The target is the HipA N-terminal subdomain 1 domain-containing protein from Gammaproteobacteria.

Target sequence: MEKGKRMIDLDSLNVWNDQRLVGHLWRNPIGAIGFSYAPEWLSRDGFRVSHTLPCGSHDFTPEEGIAHRFFANLLPEGGVREQIVRDLKISNTDFNLLRAIGGECAGALSILPVEQQPPPR

Starting binder sequence: SFMMRMKANAEELVKYTKKEVTPKQAKKLDKALDKIKNATSNEEVLKYLKELLKEIKKIAKEQNDFEKFINLRDWAESLIEKVEKVLQ

Predicted structure:
């Protein structure tokens, strides 16, 4: 899926820091993940989420793999991951796990479906 | 328009899927895609997207390789869900 996506988009997620939109991630048909910073995040002294994801207006494409590795590292692995997949009855893909549990990641970021807003603190 | 976006996404899905299939399987995917491209309503798009998903599942079974196609199936399912939401 390319940047400039449509209004209803089940193949994209929003990345939040508290109530501030950090950026957008999306998947392509083979499940590789891209990321781009929100312009508002960049213009308002937003920090880079990782040394491998420097701030800039360019896309980190699915083909590069850099964004995919960063966001996948936020996910549980092994038996914990398999239990979550069973409990939630979802396909065991990185994107589906980010969509299902990305709002519960430890640390500075919350990853939510595009139609959701972060809850008040 | 919404319908044109769904057709474009289906075409992209078939493009990626064809990299993983035999020429015979590719022809079946092209036939399914042609129905989607010629659809004139969201109801028809939904019907033919479901046929495309069935074809992808059949190919996965024929190759006995469900893991190779898991993301492609997910993409097809997301397209179906998008159209179903519009039709509600």
């Amino acid at each position: 899926m390319e940047k400039g996506k449509r209004m209803i988009d089940l193949d994209s997620l929003n990345v939040w820091n508290d109530q501030r939109l950090v950026g957008h991630l999306w998947r392509n048909p083979i499940g590789a993940i891209g990321f781009s910073y929100a312009p508002e995040w960049l213009s308002r002294d937003g920090f880079r989420v990782s040394h491998t994801l420097p701030c800039g207006s360019h896309d980190f494409t699915p083909e590069e793999g850099i964004a995919h590795r960063f966001f996948a590292n936020l996910l549980p692995e092994g038996g914990v991951r398999e239990q979550i997949v069973r409990d939630l009855k979802i396909s065991n893909t990185d994107f589906n796990l980010l969509r299902a549990i990305g709002g519960e990641c430890a640390g500075a970021l919350s990853i939510l479906p595009v139609e959701q807003q972060p809850p008040p603190r | 328009s919404f319908m044109m976006r769904m057709k474009a996404n289906a075409e992209e899905l078939v493009k990626y899927t064809k990299k993983e299939v035999t020429p015979k399987q590719a022809k079946k995917l092209d036939k399914a895609l042609d129905k989607i491209k010629n659809a004139t309503s969201n109801e028809e798009v939904l019907k033919y997207l479901k046929e495309l998903l069935k074809e992808i599942k059949k190919i996965a079974k024929e190759q006995n390789d469900f893991e190779k196609f898991i993301n492609l199936r997910d993409w097809a399912e997301s397209l179906i869900e998008k159209v179903e939401k519009v039709l509600q």

Every structure and outcome here is a computer prediction, and none has been measured at the bench.

The first mutant is W75K, in helix 4 of the binder, where the tryptophan rests against target D11, R27, N28 and P29. With lysine in place, the binder is predicted to underperform the template, meaning the best design so far, which here is the starting sequence. The model cannot place the mutant reliably on the target. A thin, flexible chain is probably a poor substitute for a broad ring, and its positive charge may be unwelcome near target R27. W75 stays.

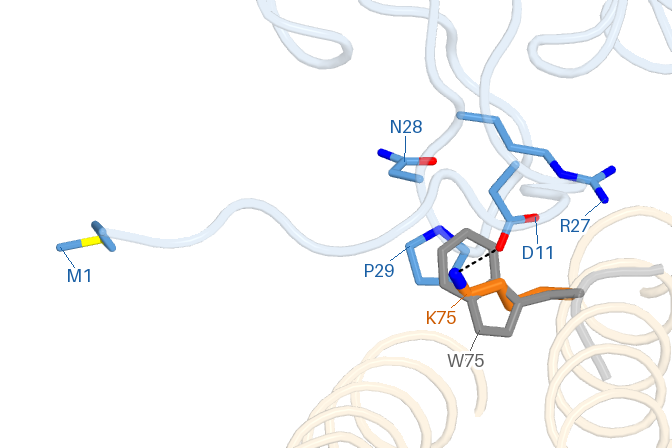
W75K beside target D11, R27, N28 and P29, with the old side chain in gray, the new one in orange and target residues in blue. In every panel, a dashed line is a polar contact in that particular model; the discussion ignores those that don't recur across predictions.

F2M sits at the start of helix 1, where the phenylalanine makes no consistent contact with the target. This variant is expected to gain a great deal of affinity. The methionine lies against target K5, R6 and M7, and the binder's M6 and K82 now reach target M7 too. Its flexibility may let it fit along the target's N-terminal stretch where a rigid ring does not. F2M becomes the template.

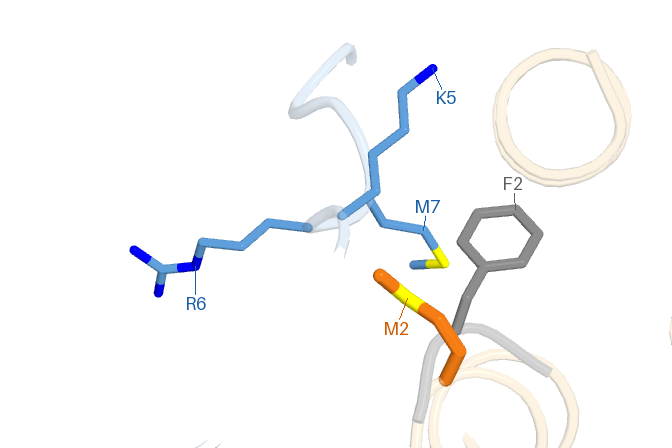
F2M with target K5, R6 and M7.

Y16M replaces a helix 1 tyrosine that covers target P29 and I30. Against the template, it is predicted to leave a much poorer binder, and no dependable pose emerges. Aromatic rings stack well on proline, so being hydrophobic may not be enough here. The tyrosine is kept.

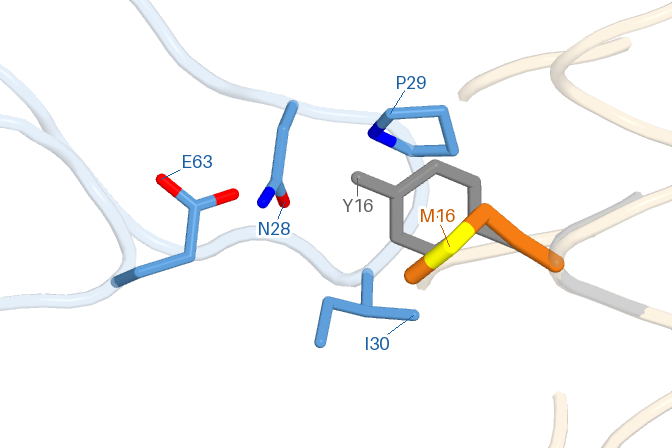
Y16M laid onto the template's pose, near target N28, P29, I30 and E63.

I70M/N71S/D74S changes a cluster on helix 4. I70 touches target S91 and T93, N71 contacts target I30 and G31 and hydrogen bonds to the I30 backbone, and D74 hydrogen bonds to target N96. With these swaps, the modelled binder falls far short of the template and has no trustworthy placement. The serines may be too short to preserve the hydrogen bonds, but this mutant cannot separate the three effects, and it is dropped.

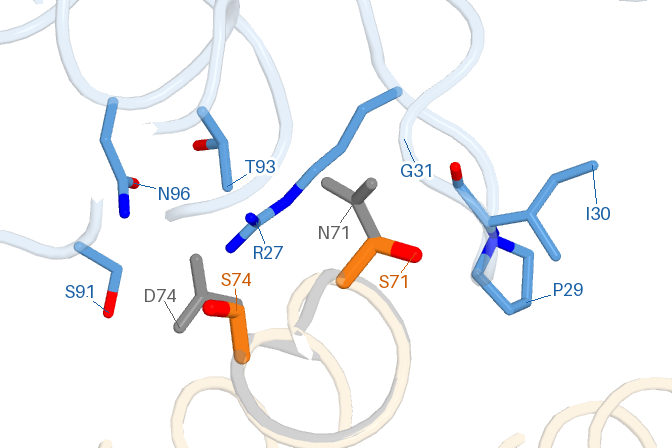
The N71S and D74S swaps laid onto the template's pose, near target R27, I30, G31, S91 and N96.

L72M alters a helix 4 leucine that leans on target P29. The variant is expected to lose affinity. M72 contacts target I30 and makes a backbone-to-backbone hydrogen bond with P29, while the binder's Y16 gains a hydrogen bond to target N28 and its K82 touches target D9. These contacts look helpful and do not explain the loss. The template keeps L72.

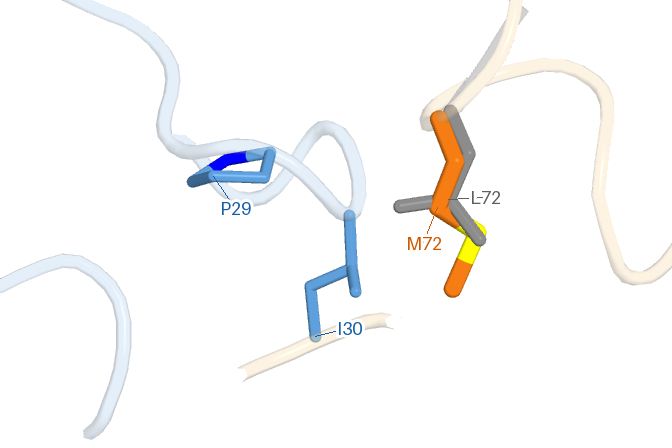
L72M with target P29 and I30.

M2Y revisits the methionine lying along target K5, R6 and M7. The swap is predicted to leave a poorer binder than the template. Tyrosine holds on to M7 but loses K5 and R6. Both aromatics seen at this position trail methionine, which suggests that a pliable chain follows this stretch of the target better. M2 stays.

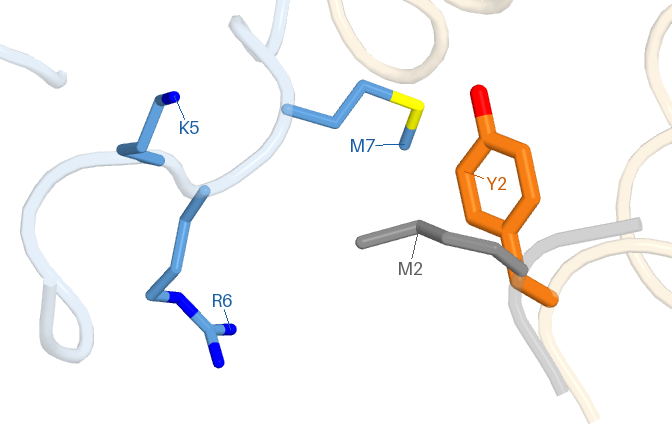
M2Y with target K5, R6 and M7.

D74S now comes alone, replacing the helix 4 aspartate that hydrogen bonds to target N96. With serine there, the binder is predicted to underperform the template badly, and its position becomes uncertain. Serine is shorter and uncharged, so it likely struggles to reach N96 and cannot complement target R27, the aspartate's salt bridge partner in the starting design. This swap could by itself account for the result of I70M/N71S/D74S. D74 is retained.

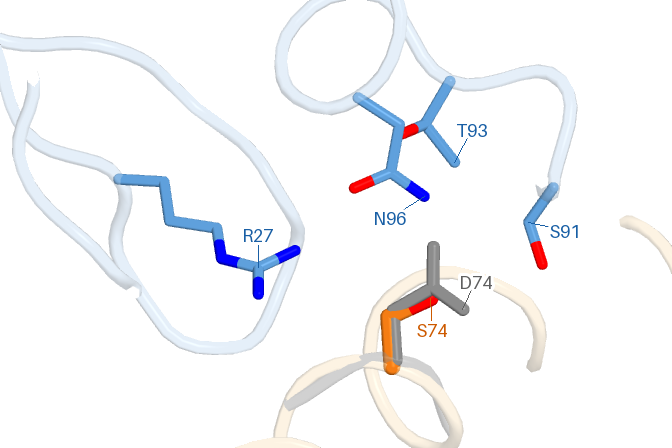
D74S laid onto the template's pose, near target R27, S91, T93 and N96.

K85S shortens a lysine near the end of helix 4 that touches target I8. The variant is expected to keep roughly the template's affinity. The serine has no lasting contact with the target, and the binder's K82 loses its contact with target L10. The lysine's packing at this edge apparently adds little, and the template is unchanged.

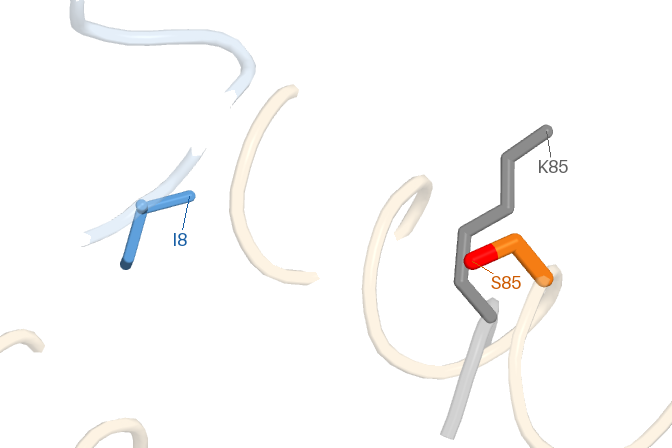
K85S with target I8.

E12L swaps a helix 1 glutamate that sits against target P29. Compared with the template, it is predicted to make a far weaker binder, with no clear docking position. Leucine might seem a natural partner for proline, but glutamate can offer its methylene groups while leaving its charged tip in water, and a branched hydrophobe may suit that setting less well. The contacts do not settle the cause. E12 stays.

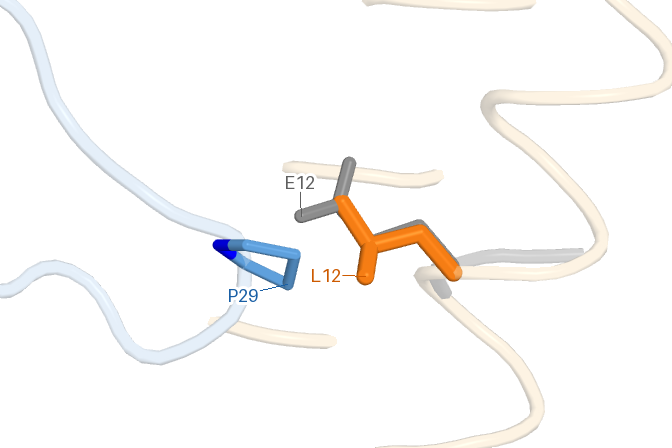
E12L laid onto the template's pose, beside target P29.

I70E puts an acid in place of the helix 4 isoleucine touching target S91 and T93. With it, the binder is computed to fall well below the template, and the model finds no convincing complex. Those target residues are polar, but covering them with a carboxylate may cost more in lost hydration than it returns. The charge would also sit one turn from the binder's own D74. I70 is kept.

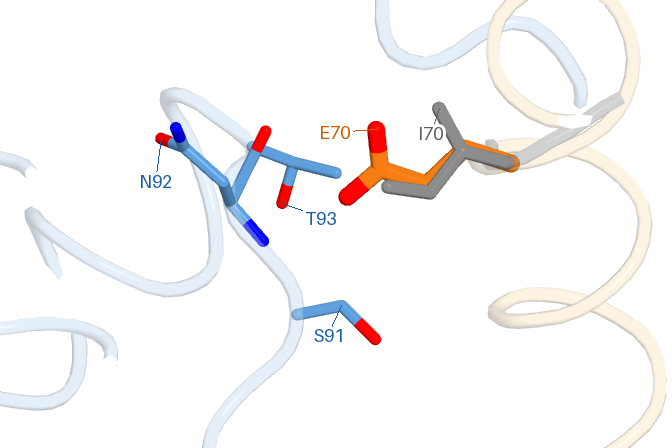
I70E laid onto the template's pose, near target S91, N92 and T93.

E12L/N71D/S78L spans both helices. E12 contacts target P29, N71 sits on target I30 and G31 with a hydrogen bond to the I30 backbone, and S78 hydrogen bonds to target D11. The variant is expected to lose much of its affinity, and it has no reliable pose. Aspartate lacks asparagine's hydrogen bond donor, and leucine lacks serine's hydroxyl. However, E12L already causes a large drop alone, so neither of the other swaps can be judged. None is carried forward.

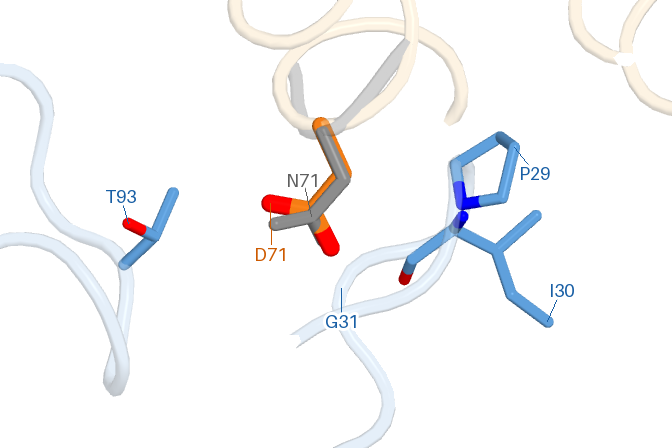
The N71D swap laid onto the template's pose, near target P29, I30, G31 and T93.

E12R/Y16L/E81W changes the helix 1 pair around target P29, of which Y16 also touches I30, plus a helix 4 glutamate resting on target L10. Against the template, the combination is predicted to leave a much poorer binder, which the model cannot dock with confidence. Losing the Y16 ring would fit the Y16M result, though the charge reversal at 12 or the added bulk at 81 could also contribute. The template stands.

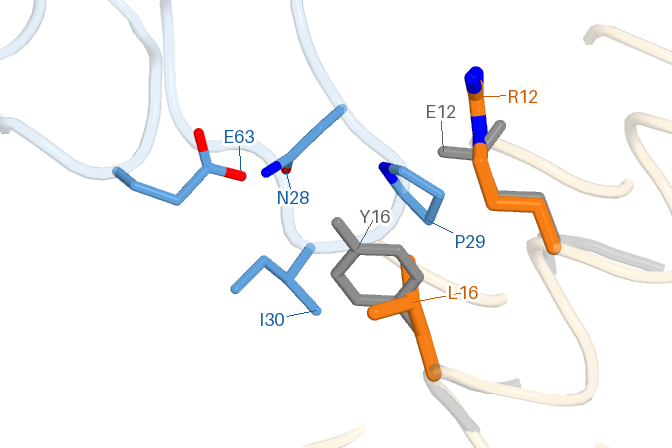
The Y16L and E12R swaps laid onto the template's pose, near target N28, P29, I30 and E63.

N71R replaces just the helix 4 asparagine that nestles against target I30 and G31 and bonds to the I30 backbone. With arginine in place, the binder is predicted to underperform the template by a wide margin, without a settled pose. Arginine can donate hydrogen bonds, but it is probably too long for such a close approach to the target's main chain. N71 stays.

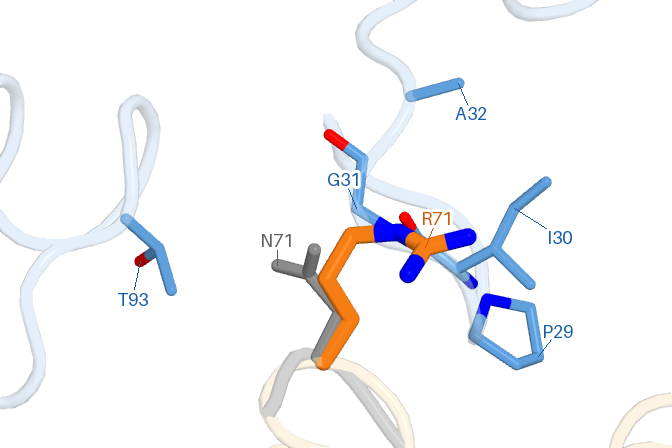
N71R laid onto the template's pose, near target P29, I30, G31, A32 and T93.

L72M/K82Q/K85R lies entirely on helix 4. L72 touches target P29, K82 lies on target M7 and L10 and forms a salt bridge with D11, and K85 touches target I8. This variant is expected to gain affinity. M72 again contacts I30 and makes the backbone hydrogen bond with P29. Q82 keeps the lysine's packing and trades the salt bridge for a hydrogen bond to D11, while R85 lies against L10.

Since L72M alone is a predicted loss, the gain presumably depends on one or both of the other swaps, perhaps through a better fit around target L10 and D11. Whether M72 helps in their company is unknown. All three enter the template.

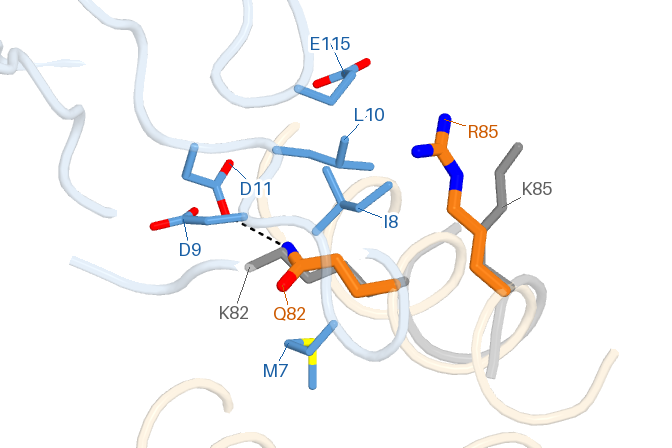
The K82Q and K85R swaps with target M7, I8, D9, L10, D11 and E115.

L13E/D74S/Q82M changes a helix 1 leucine that only grazes target P29, the aspartate now bonded to target S91 and N96, and the glutamine that contacts target M7, L10 and D11. Against the new template, it is predicted to leave a far poorer binder with no credible pose. D74S, damaging alone in the previous template, may be explanation enough. Adding a charge near P29 and losing the hydrogen bond to D11 could also hurt, but neither is isolated. The mutant is set aside.

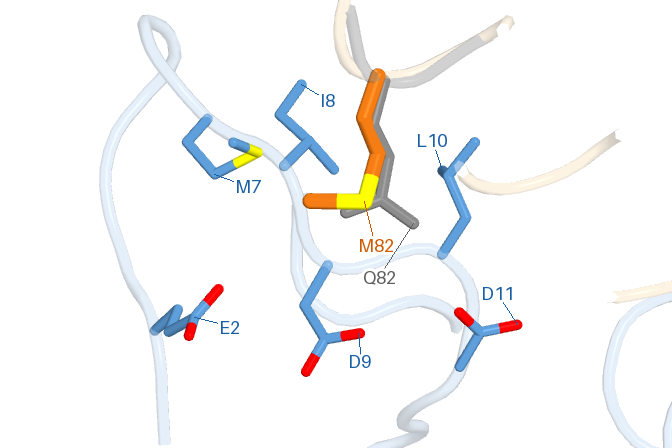
The Q82M swap laid onto the template's pose, near target M7, I8, D9, L10 and D11.

W75F changes the helix 4 ring that sits among target D11, R27, N28 and P29. With phenylalanine, the binder is predicted to outbind the template. F75 keeps the same partners. Elsewhere, the binder's R5 gains a hydrogen bond to the backbone of target I8, L13 settles onto target P29 and R85 reaches target I8, while I70 loses target T93. Taken with W75K, this suggests the site prefers an aromatic face, and the smaller ring may let both helices seat better. The swap is kept.

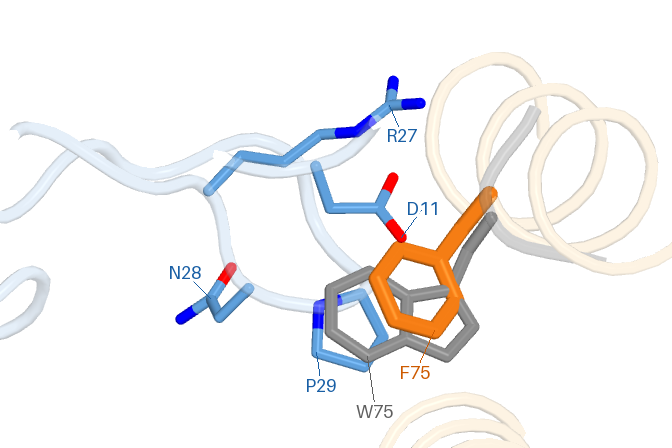
W75F with target D11, R27, N28 and P29.

The best design overall is F2M/L72M/W75F/K82Q/K85R. It is predicted to bind far better than the starting design, and its interface is modelled with confidence.

Final binder sequence: SMMMRMKANAEELVKYTKKEVTPKQAKKLDKALDKIKNATSNEEVLKYLKELLKEIKKIAKEQNDFEKFINMRDFAESLIEQVERVLQ

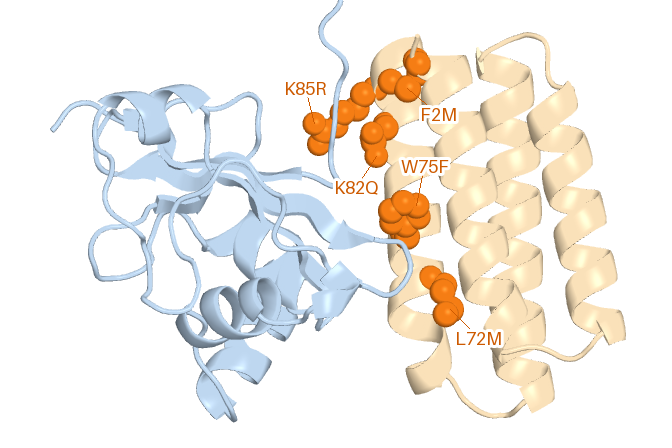
The final complex, with the target in pale blue, the binder in pale orange and side chains that differ from the start as orange spheres.

For this target, the predictions favor a binder that closely surrounds the P29–I30 loop. That means aromatic rings at binder positions 16 and 75, with phenylalanine preferred to tryptophan at 75, supported by E12, L13 and M72. In the final model, Y16 also hydrogen bonds to target E63. Short polar side chains appear to anchor this patch: asparagine at 71 for the target's I30 backbone, and aspartate at 74 for target R27, S91 and N96.

Along target I8 to D11, the favored design uses S78 and Q82 to hydrogen bond to D11, R5 to reach the I8 backbone, and the long side chains of E81, Q82 and R85 to cover L10. These are not individually proven, and position 85 tolerates serine in an earlier template. Methionine is favored over aromatics at 2, although its contacts are absent from the final model.

The predictions argue against flexible chains in place of the rings at 16 and 75, leucine at 12, an acid at 70, a long arginine at 71 and serine at 74. They also warn against judging a swap by its new contacts, since L72M adds contacts on its own and still lowers predicted affinity.